User: The target is a bacterial XdhC-CoxI domain-containing protein.

Target sequence: MALAEDLAVRDRWVAEGKKVAVATVISAVGSTPRPPGSRLLLSSAGEVVGSVSSGCVEGDVTVRAEAVLAGADPNVVTYGITDDQAFEVGLSCGGTIRVLIERW

Starting nanobody, numbered sequentially along the chain: EVQVVESGGGLVQPGGSLRLSCAASGFTSGTIVDFMGWYRQAPGNQHERVAIISKDGRTKYPDSVKGRFTISRDNAKNTGYLQMNSLKSEDTAVYYCAALVIKDYGGPYWGQGTQVTVSS

A model of the two together, with the target as the first chain:
Amino acid sequence: MALAEDLAVRDRWVAEGKKVAVATVISAVGSTPRPPGSRLLLSSAGEVVGSVSSGCVEGDVTVRAEAVLAGADPNVVTYGITDDQAFEVGLSCGGTIRVLIERW
Amino acid sequence: EVQVVESGGGLVQPGGSLRLSCAASGFTSGTIVDFMGWYRQAPGNQHERVAIISKDGRTKYPDSVKGRFTISRDNAKNTGYLQMNSLKSEDTAVYYCAALVIKDYGGPYWGQGTQVTVSS
């Protein structure tokens, strides 16, 4: 989504006393569910807004984002989206995304 | 091969208690899991984080379970526990454990889930 909308969500959560992690698609190869620049935001209260893969790897990304909120260094993780994962969420694509996970 | 296995689910009446266990194994000898978390999913809903615990024992809970659920872990066994007290019908879900070793990019590793049903 647009960066301004994402920043508004972060600013609201920060005003509520929460910490925020962001996962950003920084590259995509093949027919991936979401383009580069797509973001998922996680609050320290466990709230999730946005998406990096439209359901394919959001569970994994969320667990790593929790770790970043708990002090882990920012990192880049590569996900291969299999045809089975894509079909499970109603997508007919596969590909590879690289996701940067960091505190925001 | 890394495995995560949940146990302890079942049927319980409102107000009751259950204790879930999460055994993570198959890591290189000496590995201590960095984070263990419990997540739940009821039909038609997204996964909800229920509890997370770091290697050094720091915990987080959403308001929906705070004060009723307690996560703990035994680092020597790479096993986590979720004590669930004062259970409500809205706690009914499949509960999943996730184990994360930060530098293991094949993870996090998930169990197959254990059903918790809170019903009269």

Reply: All structures and binding effects discussed here are computed predictions, not measurements.

User: The first variant is L100Y, in the binder's CDR3 loop, where Leu100 rests against the target's Val63 and Arg64. Any binding penalty?

Reply: Yes, a large predicted penalty. The variant cannot be placed reliably on the target, perhaps because tyrosine is too bulky for the space beside that helix. The starting design remains the reference.

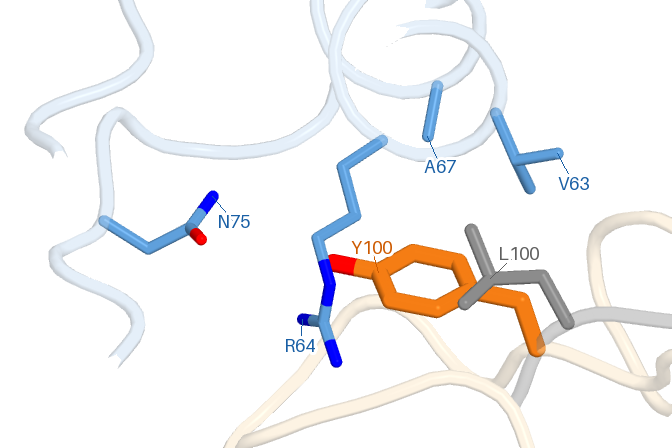
L100Y, with the old side chain gray, the new one orange, and target residues Val63, Arg64, Ala67 and Asn75 blue. Here and below, any dashes link polar atoms that lie close in one sampled model; the text counts only contacts that most of the models share.

User: In CDR1, Phe35 covers target Ala67 and Ala70, while in CDR3 the Ile102 backbone hydrogen-bonds to target Arg64. Does F35W/I102F retain, exceed or fall short of the reference's binding?

Reply: It is predicted to fall far short, with no dependable binding arrangement. Both substitutions add bulk and may crowd the target helix, but their effects cannot be separated.

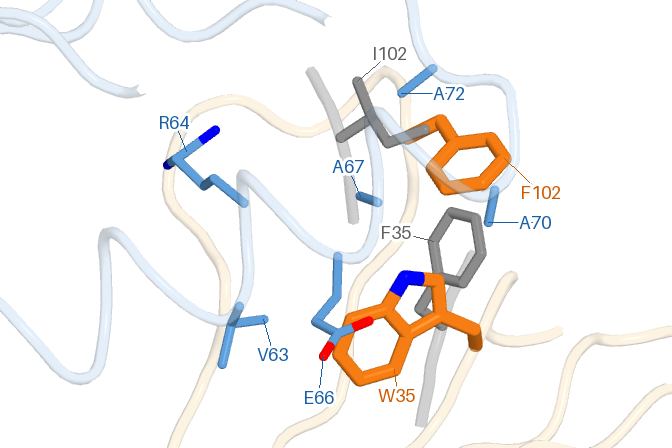
F35W/I102F beside target Val63, Arg64, Glu66, Ala67, Ala70 and Ala72.

User: Tyr105 in CDR3 lies against Val77, on a target strand. Predict the outcome of Y105D on complex formation.

Reply: Complex formation is predicted to be favoured. Asp105 keeps the contact and adds a hydrogen bond to the backbone of target Thr78, suggesting that a short hydrogen-bond acceptor suits this strand. Elsewhere, binder Phe35 reaches target Ala72, and binder Tyr39 touches and hydrogen-bonds to target Glu66, though binder Trp110 loses target Gly59. This variant becomes the reference.

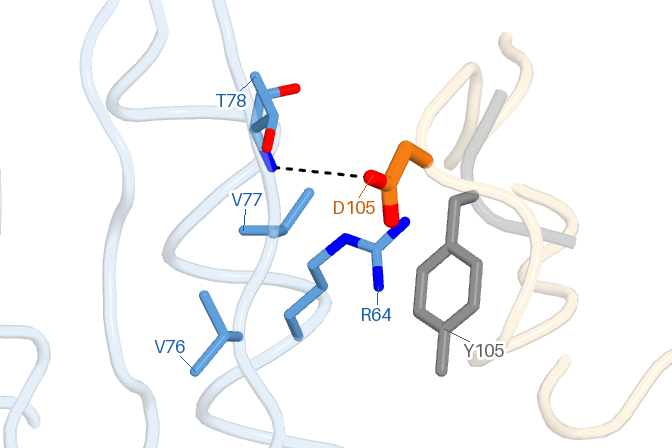
Y105D with target Arg64, Val76, Val77 and Thr78.

User: A98P/D105I replaces that aspartate at target Val77 and Thr78, along with CDR3's Ala98, which touches target Val63. True or false: binding changes very little.

Reply: False; predicted binding deteriorates sharply, and no convincing complex emerges. The isoleucine side chain cannot hydrogen-bond to the strand, and proline may distort the base of CDR3. Either could be responsible.

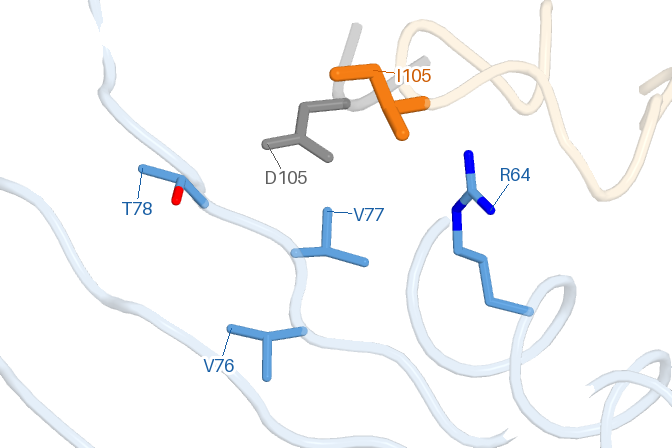
The D105I substitution near target Arg64, Val76, Val77 and Thr78.

User: In the reference, binder Ile102 bonds through its backbone to target Arg64 and touches target Asn75, while binder Pro108 sits against target Asp60 and Val63. How does I102S/P108Q affect the thermodynamic favourability of binding?

Reply: It is predicted to drop steeply, leaving the new contacts uncertain. Two nonpolar CDR3 residues become polar at once, which plausibly costs both packing and loop rigidity.

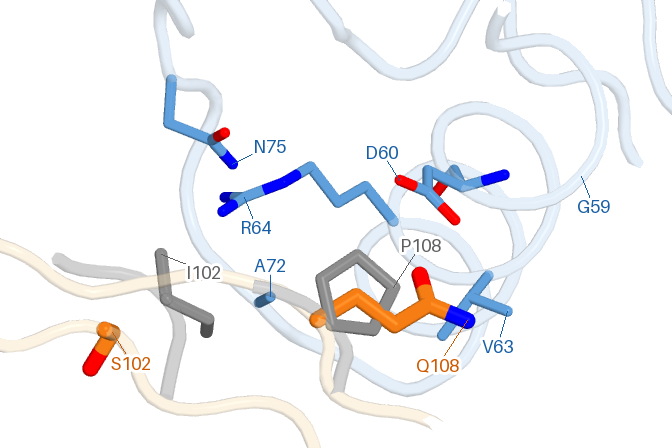
I102S/P108Q laid onto the reference's pose, with target Asp60, Val63, Arg64 and Asn75.

User: Lys60 in the binder's CDR2 touches target Ala70, and binder Asp105 engages target Val77 and Thr78. Any binding penalty from K60D/D105P?

Reply: Yes, a penalty is predicted. The binder's new Asp60 only grazes target Ser44, and Pro105 gives up the strand for a faint contact with target Arg64. Binder Tyr39 also loses its hold on target Glu66. The missing strand hydrogen bond is a likely contributor, although the charge reversal in CDR2 may matter too.

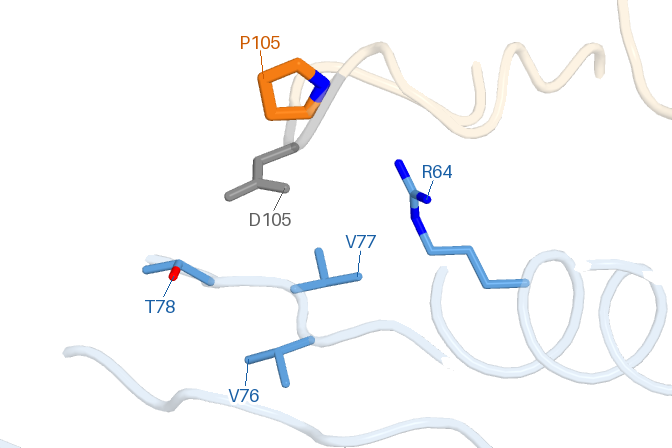
The D105P substitution alongside target Arg64, Val76, Val77 and Thr78.

User: I102D alone changes the isoleucine that contacts target Arg64 and Asn75. Determine whether this variant retains, exceeds or falls short of the reference's binding.

Reply: It falls far short in the prediction, with no well-defined complex. An acid near an arginine might look attractive, but the existing bond uses the binder's backbone. Isoleucine's nonpolar, branched shape may be what holds that backbone in position.

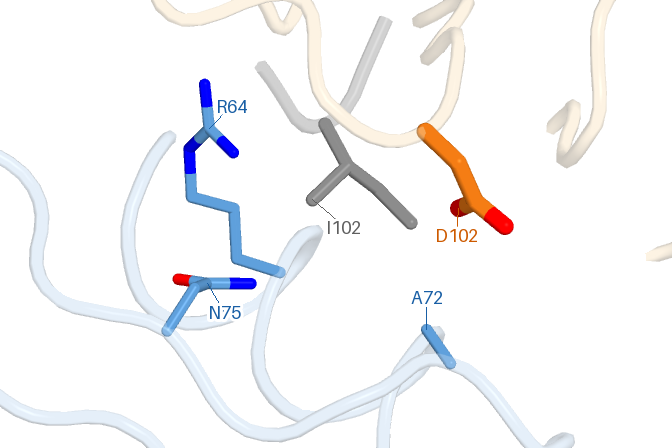
I102D next to target Arg64, Ala72 and Asn75.

User: Val101 in CDR3 makes only glancing contact with target Arg64. What does V101T do to complex formation?

Reply: Complex formation is predicted to be strongly disfavoured. Thr101 has no persistent contact with the target, and the contacts do not explain so large an effect. Since the two residues are similar in shape, the added hydroxyl might disturb the loop's own packing.

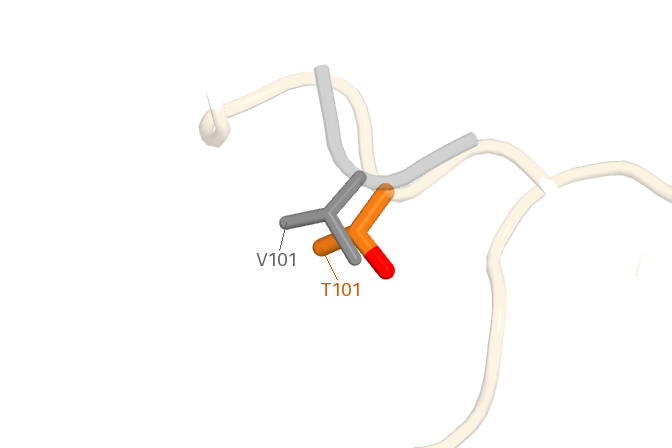
V101T, with no target residue close enough to be drawn.

User: P108N replaces just the proline lying against target Asp60 and Val63. True or false: compared with the reference, binding hardly changes.

Reply: False; computed binding is far weaker, and the variant finds no settled position. Asparagine lacks the ring that both restrains the backbone and offers a compact nonpolar surface to the target helix. Either loss could matter.

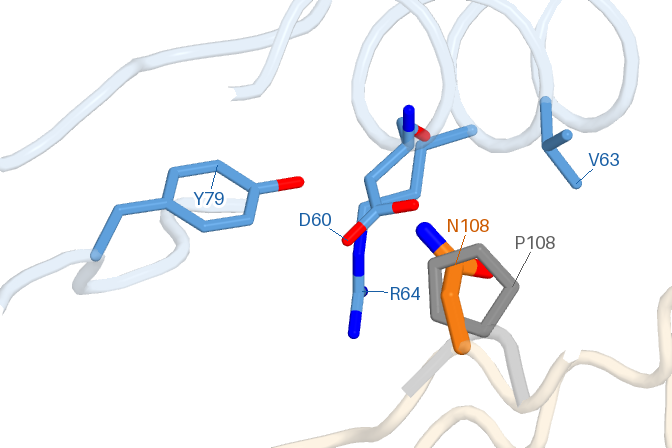
P108N superimposed on the reference's pose, with target Asp60, Val63, Arg64 and Tyr79.

User: D34N/P108E changes the same proline together with CDR1's Asp34, which has no lasting target contact. How is the favourability of binding affected?

Reply: It is expected to go down a long way, and no trustworthy contacts can be assigned. Glutamate would remove the ring and bring negative charge near target Asp60, though a contribution from D34N cannot be excluded.

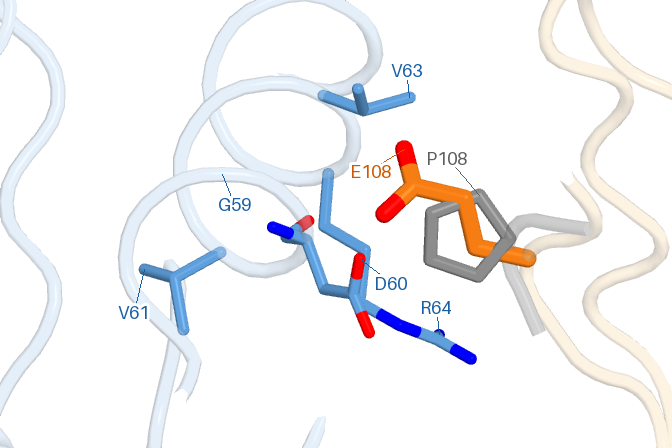
The P108E substitution laid onto the reference's pose, near target Gly59, Asp60, Val63 and Arg64.

User: Binder Asp104 hydrogen-bonds to target Arg64 through its backbone. Any binding penalty from D104A/P108Y, which also replaces the proline at target Asp60 and Val63?

Reply: Yes, a heavy predicted one, with no reliable placement. Tyrosine may be too large for the proline's niche. That fits the other substitutions at binder position 108, but leaves the effect of D104A unknown.

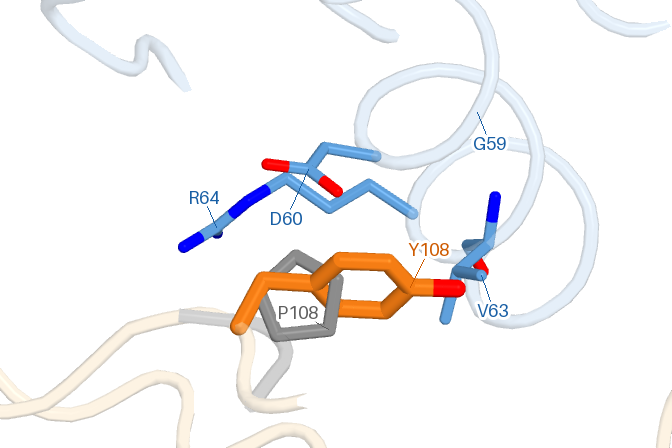
The P108Y substitution overlaid on the reference's pose, with target Gly59, Asp60, Val63 and Arg64.

User: Gly107 in CDR3 also offers its backbone to target Arg64. Does G107Y retain, exceed or fall short of the reference's binding?

Reply: Modelled binding falls far short, and the bound arrangement is unresolved. A large aromatic side chain may not fit where the loop approaches the target, or it may favour another loop shape.

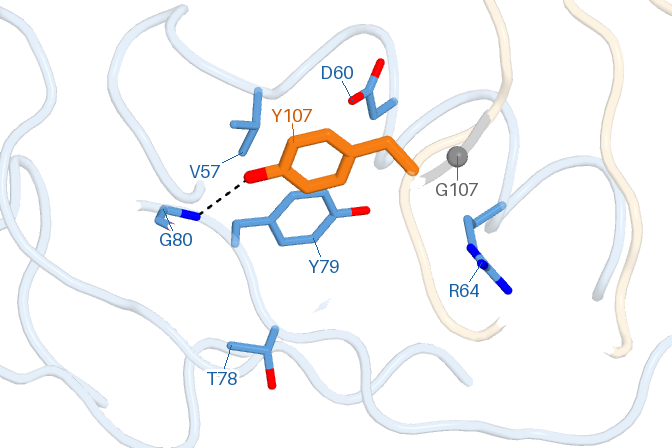
G107Y among target Val57, Asp60, Arg64, Thr78, Tyr79 and Gly80.

User: Binder Phe35 covers target Ala67, Ala70 and Ala72 in the reference. Predict the outcome of F35N on complex formation.

Reply: Complex formation is predicted to be much less favoured, with no credible docked structure. The alanines form a nonpolar patch at the end of the helix, which a phenyl ring probably shields from water far better than a small polar amide does.

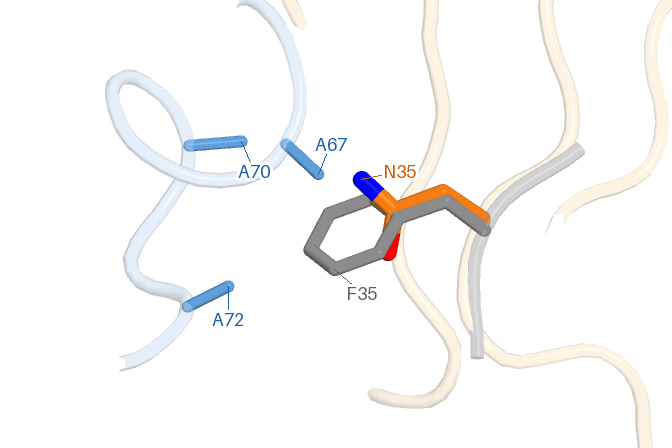
F35N facing target Ala67, Ala70 and Ala72.

User: L100V shortens the binder leucine, which in this reference leans on target Arg64. True or false: binding changes very little.

Reply: False; predicted binding deteriorates greatly, and the interface is no longer well defined. Valine is still nonpolar, but it is shorter and branches closer to the backbone. Together with L100Y, this suggests that the site needs leucine's particular reach and shape.

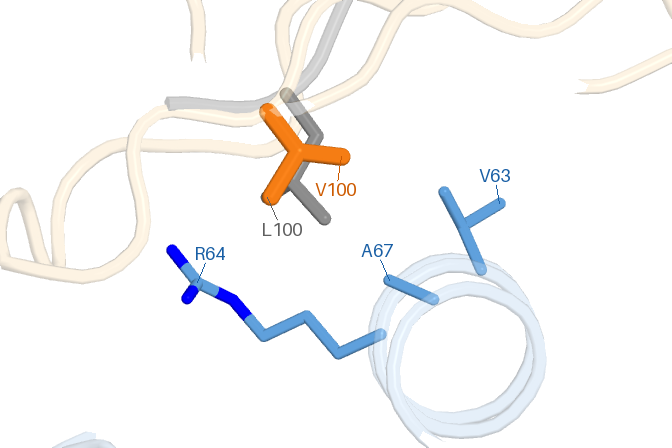
L100V opposite target Val63, Arg64 and Ala67.

User: Binder Asp104 and Gly107 both make backbone hydrogen bonds to target Arg64. How is the thermodynamic favourability of binding affected by D104H/G107P?

Reply: It is predicted to go up. His104 keeps its backbone bond, while Pro107 trades its bond for packing against target Asp60 and Tyr79. Binder Asp105 gains a further hydrogen bond to target Thr78. Binder Phe35, Tyr39 and Lys60 lose packing with target Ala72, Glu66 and Ala70, respectively.

Proline may stiffen the loop while filling a space too tight for tyrosine, and histidine removes a negative charge facing an acidic target. Neither substitution can be credited alone, and both enter the new reference.

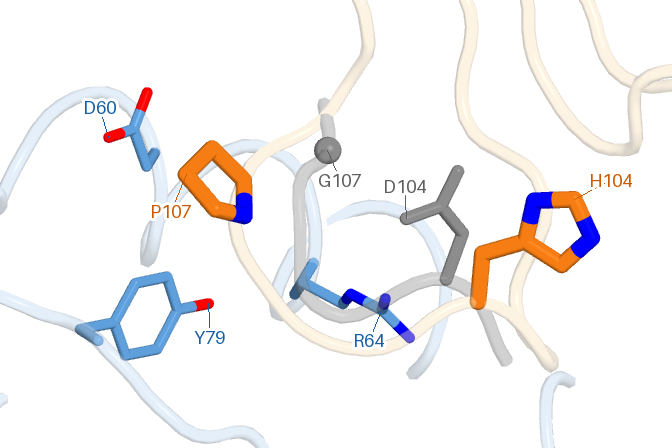
D104H/G107P with target Asp60, Arg64 and Tyr79.

User: Ile52 in CDR2 presses against target Glu66. Any binding penalty from I52N?

Reply: None; the prediction is a bonus. Asn52 only brushes that glutamate, but binder Phe35 gains contact with target Val63 and Glu66, and binder Gly106 forms a backbone-to-backbone hydrogen bond with target Thr78. A neutral polar residue may be an easier neighbour for the carboxylate, letting the binder settle more closely elsewhere. This variant is now the reference.

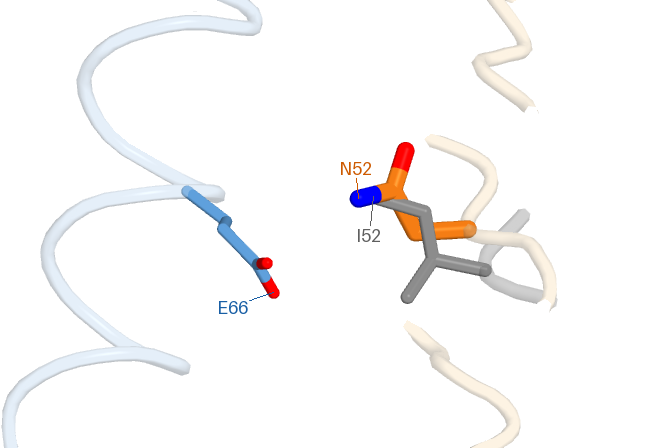
I52N beside target Glu66.

User: Binder Leu100 now contacts target Val63 and Arg64. Determine whether L100E retains, exceeds or falls short of the reference's binding.

Reply: It is predicted to fall short by a wide margin, with no clear binding mode. Any attraction to the arginine is probably outweighed by burying a charge beside the valine and losing leucine's fit.

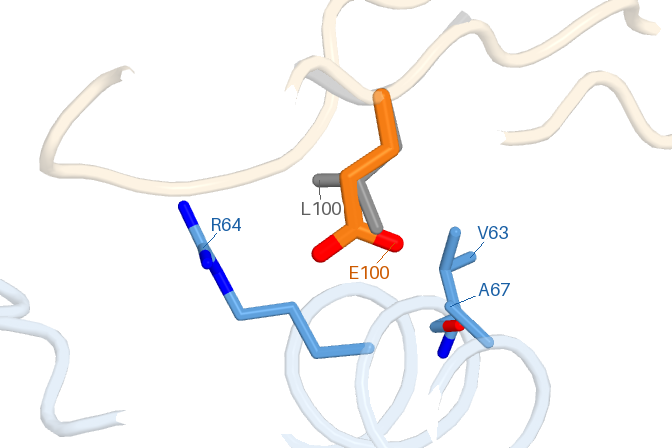
L100E laid onto the reference's pose, with target Val63, Arg64 and Ala67.

User: Binder Asn52 lightly touches target Glu66. Predict the outcome of N52E on complex formation.

Reply: Complex formation is predicted to be heavily disfavoured, and no dependable contacts remain to be described. Repulsion between the two glutamates is the likely reason, so the reference keeps Asn52.

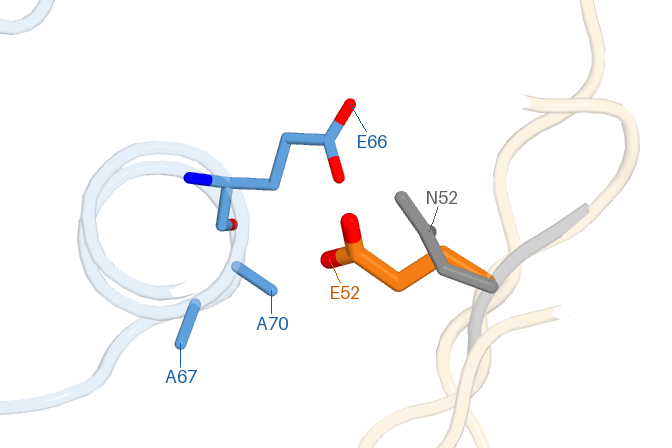
N52E near target Glu66, Ala67 and Ala70.

User: Which design ranks highest overall?

Reply: The one carrying I52N/D104H/Y105D/G107P, which has a confidently modelled interface and far better predicted binding than the start.

Its sequence: EVQVVESGGGLVQPGGSLRLSCAASGFTSGTIVDFMGWYRQAPGNQHERVANISKDGRTKYPDSVKGRFTISRDNAKNTGYLQMNSLKSEDTAVYYCAALVIKHDGPPYWGQGTQVTVSS

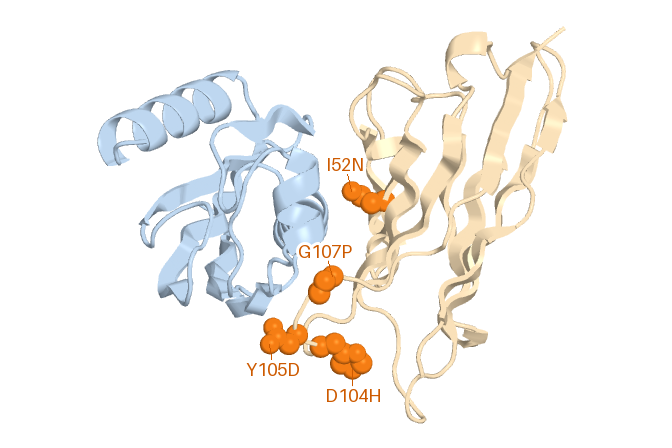
The whole final complex, with the target pale blue, the binder pale orange and the side chains that differ from the start as orange spheres.

User: What does this target want from a binder?

Reply: The predictions favour closely fitted nonpolar cover for the target helix from Asp60 to Ala70. Binder Phe35, Leu100 and Pro108 supply an aromatic ring, a medium aliphatic chain and a compact rigid ring, joined around target Val63 by Ala98 and the framework's Tyr39 and Trp110. Those two framework residues also hydrogen-bond to target Glu66 and Asp60, respectively.

They also favour a CDR3 that offers backbone hydrogen bonds to target Arg64 from positions 102 and 104, and engages target Thr78 through Asp105 and the Gly106 backbone. That loop does best with nonpolar Val101 and Ile102, and with His104 and Pro107 as a pair. Binder position 52, beside target Glu66, does best with a neutral amide.

On the binder, the predictions argue against acids at 52, 100 or 102, tyrosine at 100 or 107, shortening Leu100, and polar replacements for Phe35, Val101 or Pro108.